# Editing a minibinder against a Gracilibacillus competence protein

An isoleucine juts from a helix of this Gracilibacillus competence protein, and side chains from several strands of a 69-residue minibinder close around it. Every structure and binding effect described here is inferred by computation; none has been observed.

Target, possibly one domain of the protein: MYRITKKTLAITPYYDLHFQSKVVETEKEVLSTDAPLQIIQENCLHYGASYEGRKQSVRHHLPFFQKTPIPIHPAHNIYCFPTKSPRSYDCYWLFYAHIYKINAGDYDSSVIHFTNGLQLILAESFHSLQNQYDRTSICKVVFQSLE

Starting binder: DDYEVVETATKFDPKDDDYALAVRGKNGDLIIIVITRNQGAIIIRTKNGKITLRFIPREEAEELIKEFQ

Structure prediction before any mutation:
């Protein structure tokens, strides 16, 4: 099972005979036999509460009922958001702290610019990803104020 | 003033300049004014548990925070 840390930038679907995910870190990429949502769910448990419990906690404070941002480890500033429905086979999970900016790309795509200089191109609109980024920023501030 | 400040958050990432102010009105509603890097938000939680959020320009959130402090 991949362990989410402060070095995790993105968890991406990656389908071949043995793997289901490619995890992008600051210095390397890691292949995993687990699907992206499975990695999120296991890491939620590892850091102290189930994925469903964390979703419910966010929805208790904020009206983010679809594509809910997830506070994986608030004490270490680890927050992520799905790019679409988490049940979709092509859902990416992006980590808020490492995103420098989002730009529109060609043909309703987006370019994610990470603080380490890496770029990720996604087949998701700028509006959709910017909205998810902004919702996650609110989630971060709200959960930090609870401490 | 019909409001009482109940909580403030400090900056956790100085490059983001994040801030939150929670005030409680006489009717029991909780109003949270949030500043993030690119914008602000107003969150209202009514005493019956209804939550609404409206994104606002960051500058408006800053002005609102000044008026409650």

That isoleucine is the target's I138. Its helix also presents D134, K140, V141 and S145, and a second patch runs from H60 to F64. Each mutant is compared with the parent sequence, the best design up to that point.

## F12E, D18L and T36V

With F12E, D18L and T36V, the mutant is far less likely to bind, by the model. No reliable pose emerges. In the parent sequence, F12 rests on the target's Q144, D18 pairs with K140, and T36 lies against S137 and I138. Losing the ring, the salt bridge or the hydroxyl could each be responsible.

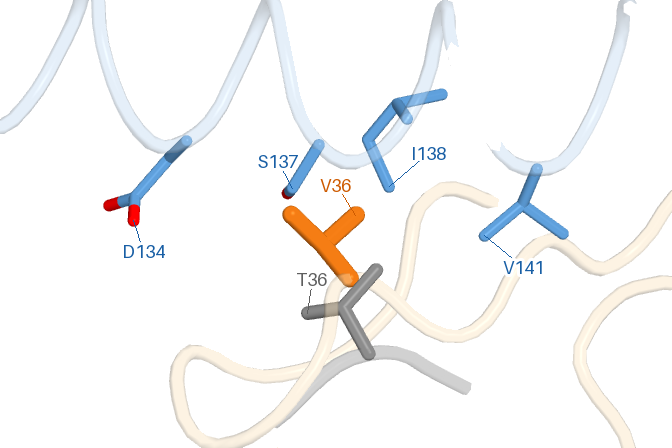
T36V laid onto the earlier pose near D134, S137, I138 and V141, with the old side chain gray, the new orange and target residues blue. These views use one predicted model apiece and draw its polar contacts as dashes; some don't hold up in repeat predictions, and the text doesn't count them.

## A20L

The model rates A20L more likely to bind, and it becomes the parent sequence. Alanine on the second strand only grazes the target's V141, whereas leucine reaches V141, V142 and S145. It probably fills spare room over the greasy valines.

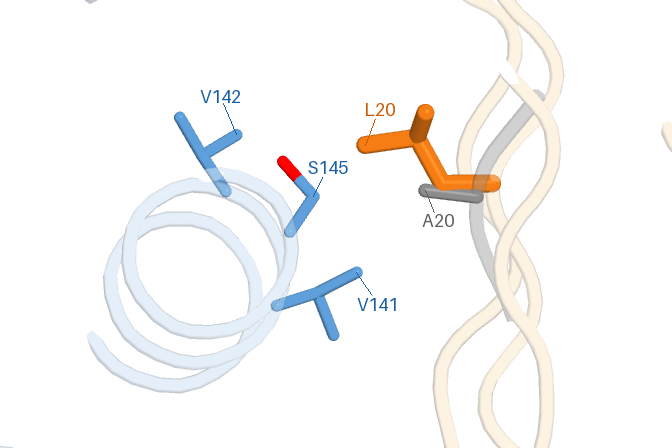
A20L beside the target's V141, V142 and S145.

## T36W

T36W makes binding much less likely in the model. The loop threonine fits against the target's S137 and I138, but with tryptophan the binder cannot be placed with confidence. The indole may simply be too large.

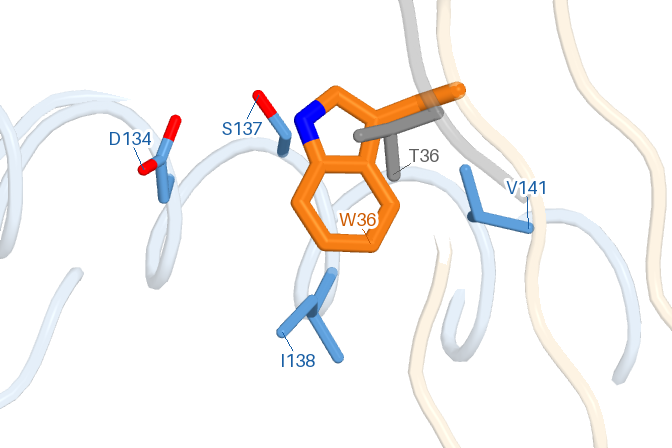
T36W with the target's D134, S137, I138 and V141.

## R45D

For R45D, the predicted chance of binding falls steeply. Arginine on the fourth strand hydrogen-bonds to the backbone of the target's H60. Aspartate is short and cannot donate such a bond, which may explain why no dependable pose remains.

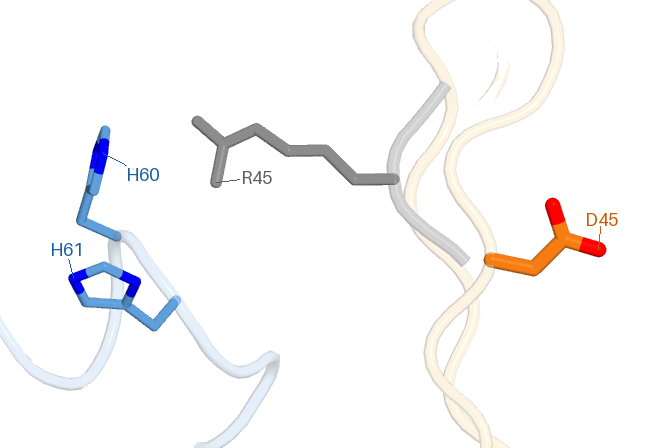
R45D laid onto the earlier pose near the target's H60 and H61.

## F12T and T36S

Together, F12T and T36S leave the mutant far less likely to bind, by the model. Its placement is uncertain. F12 in the parent sequence covers the target's V141, Q144 and S145, and threonine offers less surface. Serine keeps the hydroxyl of T36 but drops its methyl, so either edit could weaken packing.

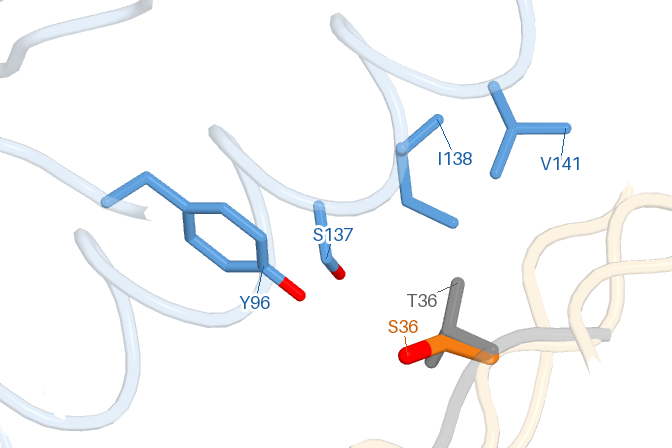
T36S laid onto the earlier pose near the target's Y96, S137, I138 and V141.

## L53P and F55H

L53P with F55H is predicted to be much less likely to bind. Both lie on the fifth strand, where L53 meets the target's P63 and F64, and F55 meets D134, R135 and I138. Proline can disrupt a strand and histidine is more polar than phenylalanine; either might account for the loss of a convincing pose.

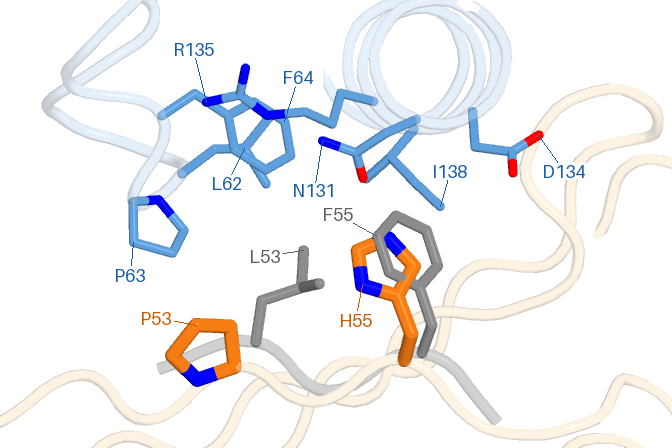
L53P and F55H laid onto the earlier pose near the target's P63, F64, D134, R135 and I138.

## R37Y

R37Y sharply lowers the modelled likelihood of binding. The loop arginine hydrogen-bonds to the backbone of the target's Y100, and the mutant has no trustworthy pose. Tyrosine presumably cannot match the flexible reach of that charged donor.

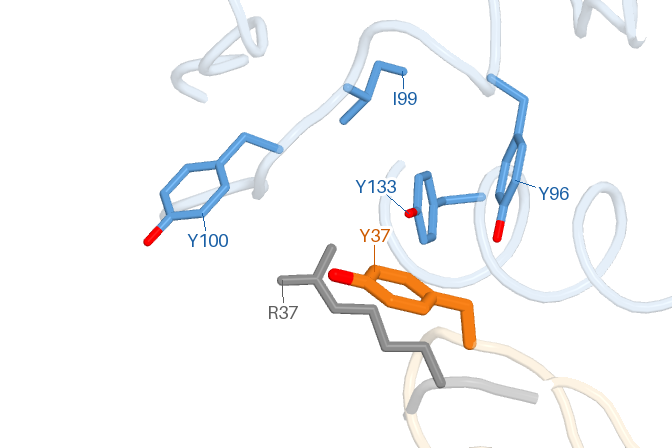
R37Y laid onto the earlier pose near the target's Y96, I99, Y100 and Y133.

## E7Q, D13R and D18E

After E7Q, D13R and D18E, the model finds binding about as likely as before, so the parent sequence stays. Q7 still bonds to the target's S145, now through its backbone, and E18 keeps the salt bridge to K140. R13 replaces its own bridge to K140 with a like charge, F12 leaves Q144 and S145, and Q39 loses a hydrogen bond to D134. The contacts do not explain why this costs so little.

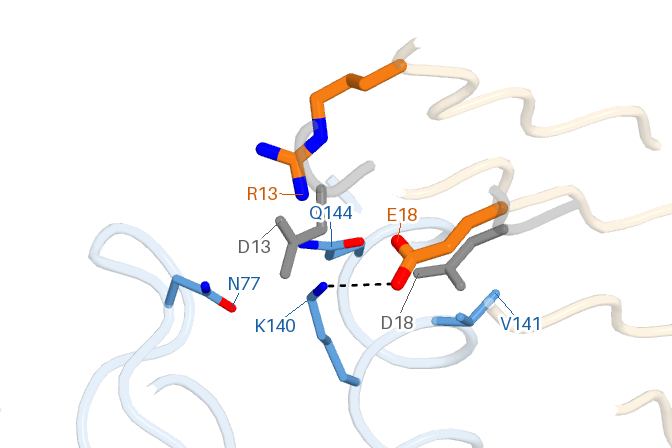
D18E and D13R around the target's K140, V141 and Q144.

## D16N and V34I

D16N and V34I barely change the predicted chance of binding and are not kept. Neutral N16 gives up the salt bridge to the target's K140, while I34 covers I138 and V141 as valine does. F12 slips off Q144 and S145, and L20 off V142. The remaining aspartates may be enough for K140.

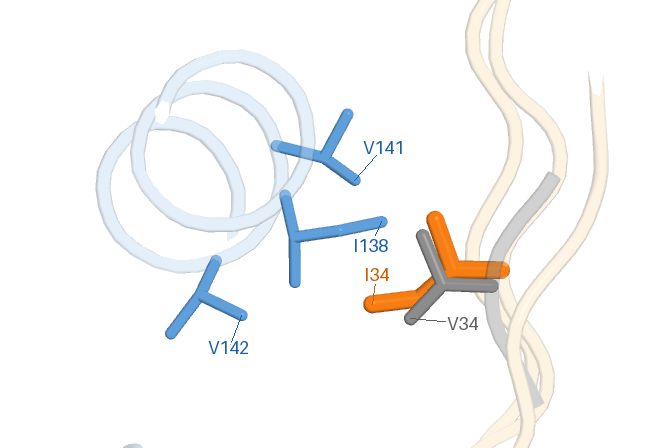
V34I against the target's I138, V141 and V142.

## K11I

K11I is more likely to bind, by the model, and is carried forward. Lysine has no lasting partner, but isoleucine settles against the target's Q144. Meanwhile F12 loses Q144 and S145, and T36 loses I138. A β-branched residue suits a strand, so the gain may reflect strand stability as well as packing.

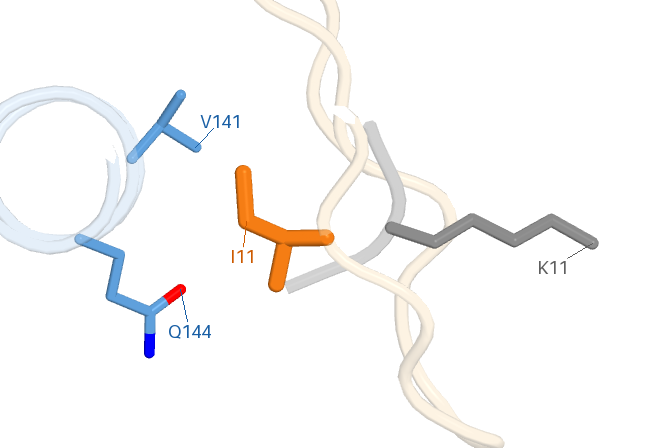
K11I near the target's V141 and Q144.

## R37P and F55W

The model considers R37P with F55W far less likely to bind. It finds no secure pose. Proline removes the donor to the target's Y100 backbone, and tryptophan enlarges the ring over D134, R135 and I138. The result for R37Y makes proline the stronger suspect, though it is not isolated here.

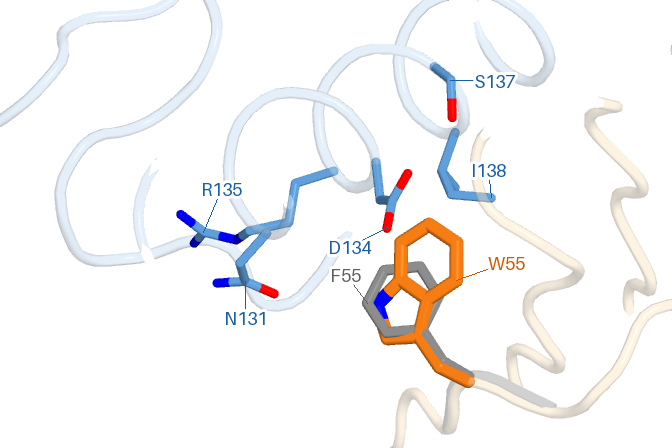
F55W laid onto the earlier pose near the target's D134, R135 and I138.

## E7R and Q39R

E7R and Q39R raise the predicted likelihood of binding, giving a new parent sequence. R7 lies against the target's S145, which glutamate only brushes. R39 keeps glutamine's contact with D134 and adds a salt bridge. I11 also reaches V141, while T36 regains I138 and hydrogen-bonds to S137. The charge pairing is a plausible contributor, but the edits cannot be separated.

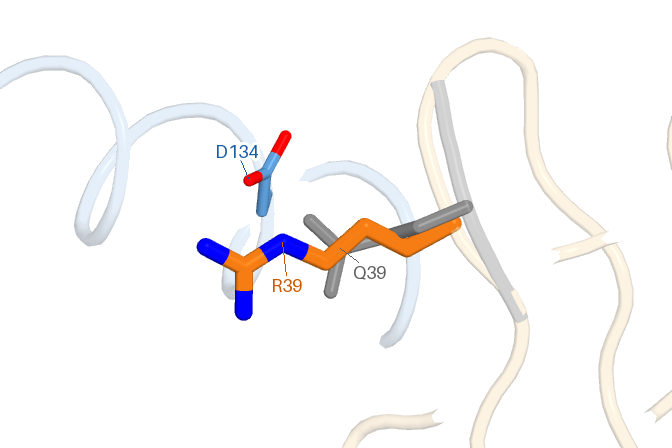
Q39R beside the target's D134.

## T10R, I51L and F55W

With T10R, I51L and F55W, binding becomes more likely in the model, and all three are retained. Position 10 has no steady partner either way. L51 adds the target's L62 to its contacts with H61 and P63, and W55 covers D134, R135 and I138 as phenylalanine does. Elsewhere, R7 hydrogen-bonds to S145 and K15 meets Y96 and I99. No single edit earns the credit, but tryptophan can evidently fit here, which points further toward R37P in the earlier pair.

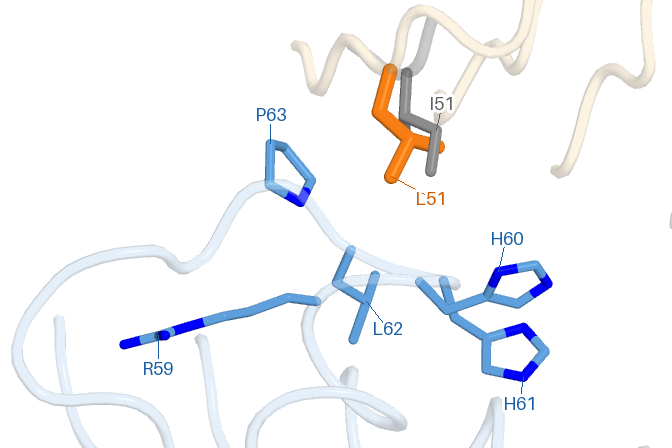
I51L beside the target's H61, L62 and P63.

## R45K

R45K is about as likely to bind, by the model, and the parent sequence stands. Lysine reproduces arginine's hydrogen bonds to the target's H60, including its backbone. Set beside R45D, this suggests the position needs a long, positive donor.

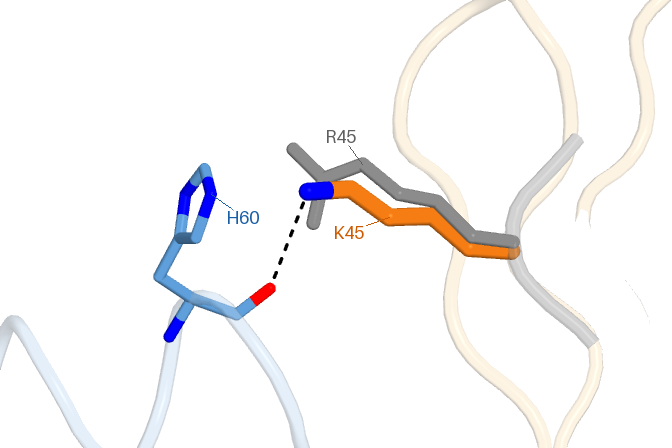
R45K at the target's H60.

## F12N, R24M and R45K

Combining F12N, R24M and R45K leaves the predicted odds of binding essentially level, and none is adopted. K45 again holds the target's H60. Positions 12 and 24 have no persistent target contact before or after, so the F12 ring seems dispensable in this parent sequence.

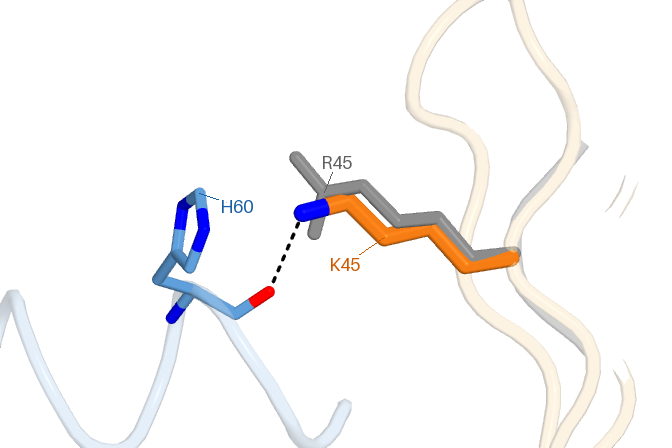
R45K, in the triple mutant, next to the target's H60.

## D16E and T36L

By the model, D16E with T36L is far less likely to bind. No credible pose survives. D16 in the parent sequence hydrogen-bonds to the target's Y96 and pairs with K140, and glutamate may overreach. Leucine cannot make the hydrogen bond from T36 to S137, and may crowd I138.

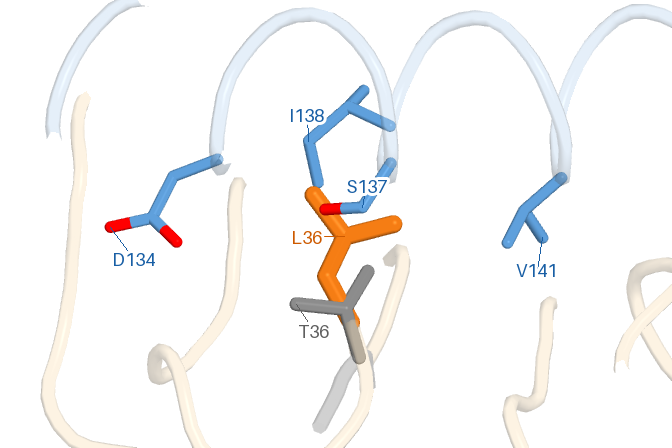
T36L laid onto the earlier pose near the target's D134, S137, I138 and V141.

## What this target wants

The best design carries E7R, T10R, K11I, A20L, Q39R, I51L and F55W. The model gives it a confident interface and rates it far more likely to bind than the start.

Final binder: DDYEVVRTARIFDPKDDDYLLAVRGKNGDLIIIVITRNRGAIIIRTKNGKLTLRWIPREEAEELIKEFQ

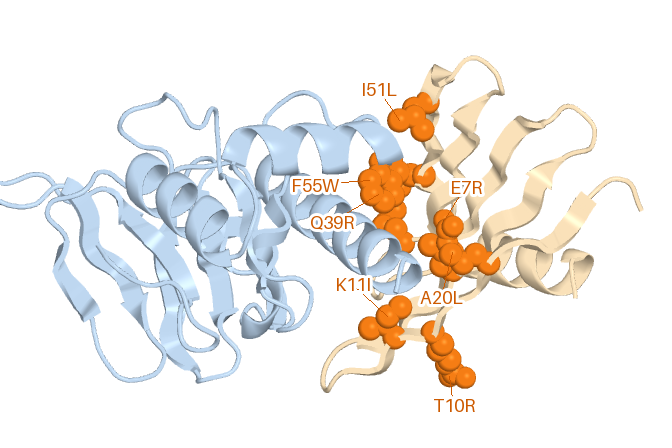
The final complex, with the target pale blue, the binder pale orange and side chains changed from the start as orange spheres.

The predictions favor hydrophobic cover along the target helix: binder I11 by V141 and Q144, L20 over V141 and V142, and V34 and a large aromatic at 55 around I138. Binder I43, L51 and L53 extend that cover to the target's H61–F64 patch.

Around this core they favor acidic residues facing the target's K140, especially at binder position 18, though 13 and 16 each tolerate losing the negative charge in a combined mutant. Arginines at 7 and 39 suit the target's S145 and D134, although the R39 salt bridge does not persist in the final model. Arginine at 37 reaches the target's Y100 backbone, and arginine or lysine at 45 holds H60.

The predictions argue against aspartate at 45, replacing R37, and L53P combined with F55H. They also favor leaving the binder's T36 alone: every mutant that changes it fares much worse, though only tryptophan is tested by itself.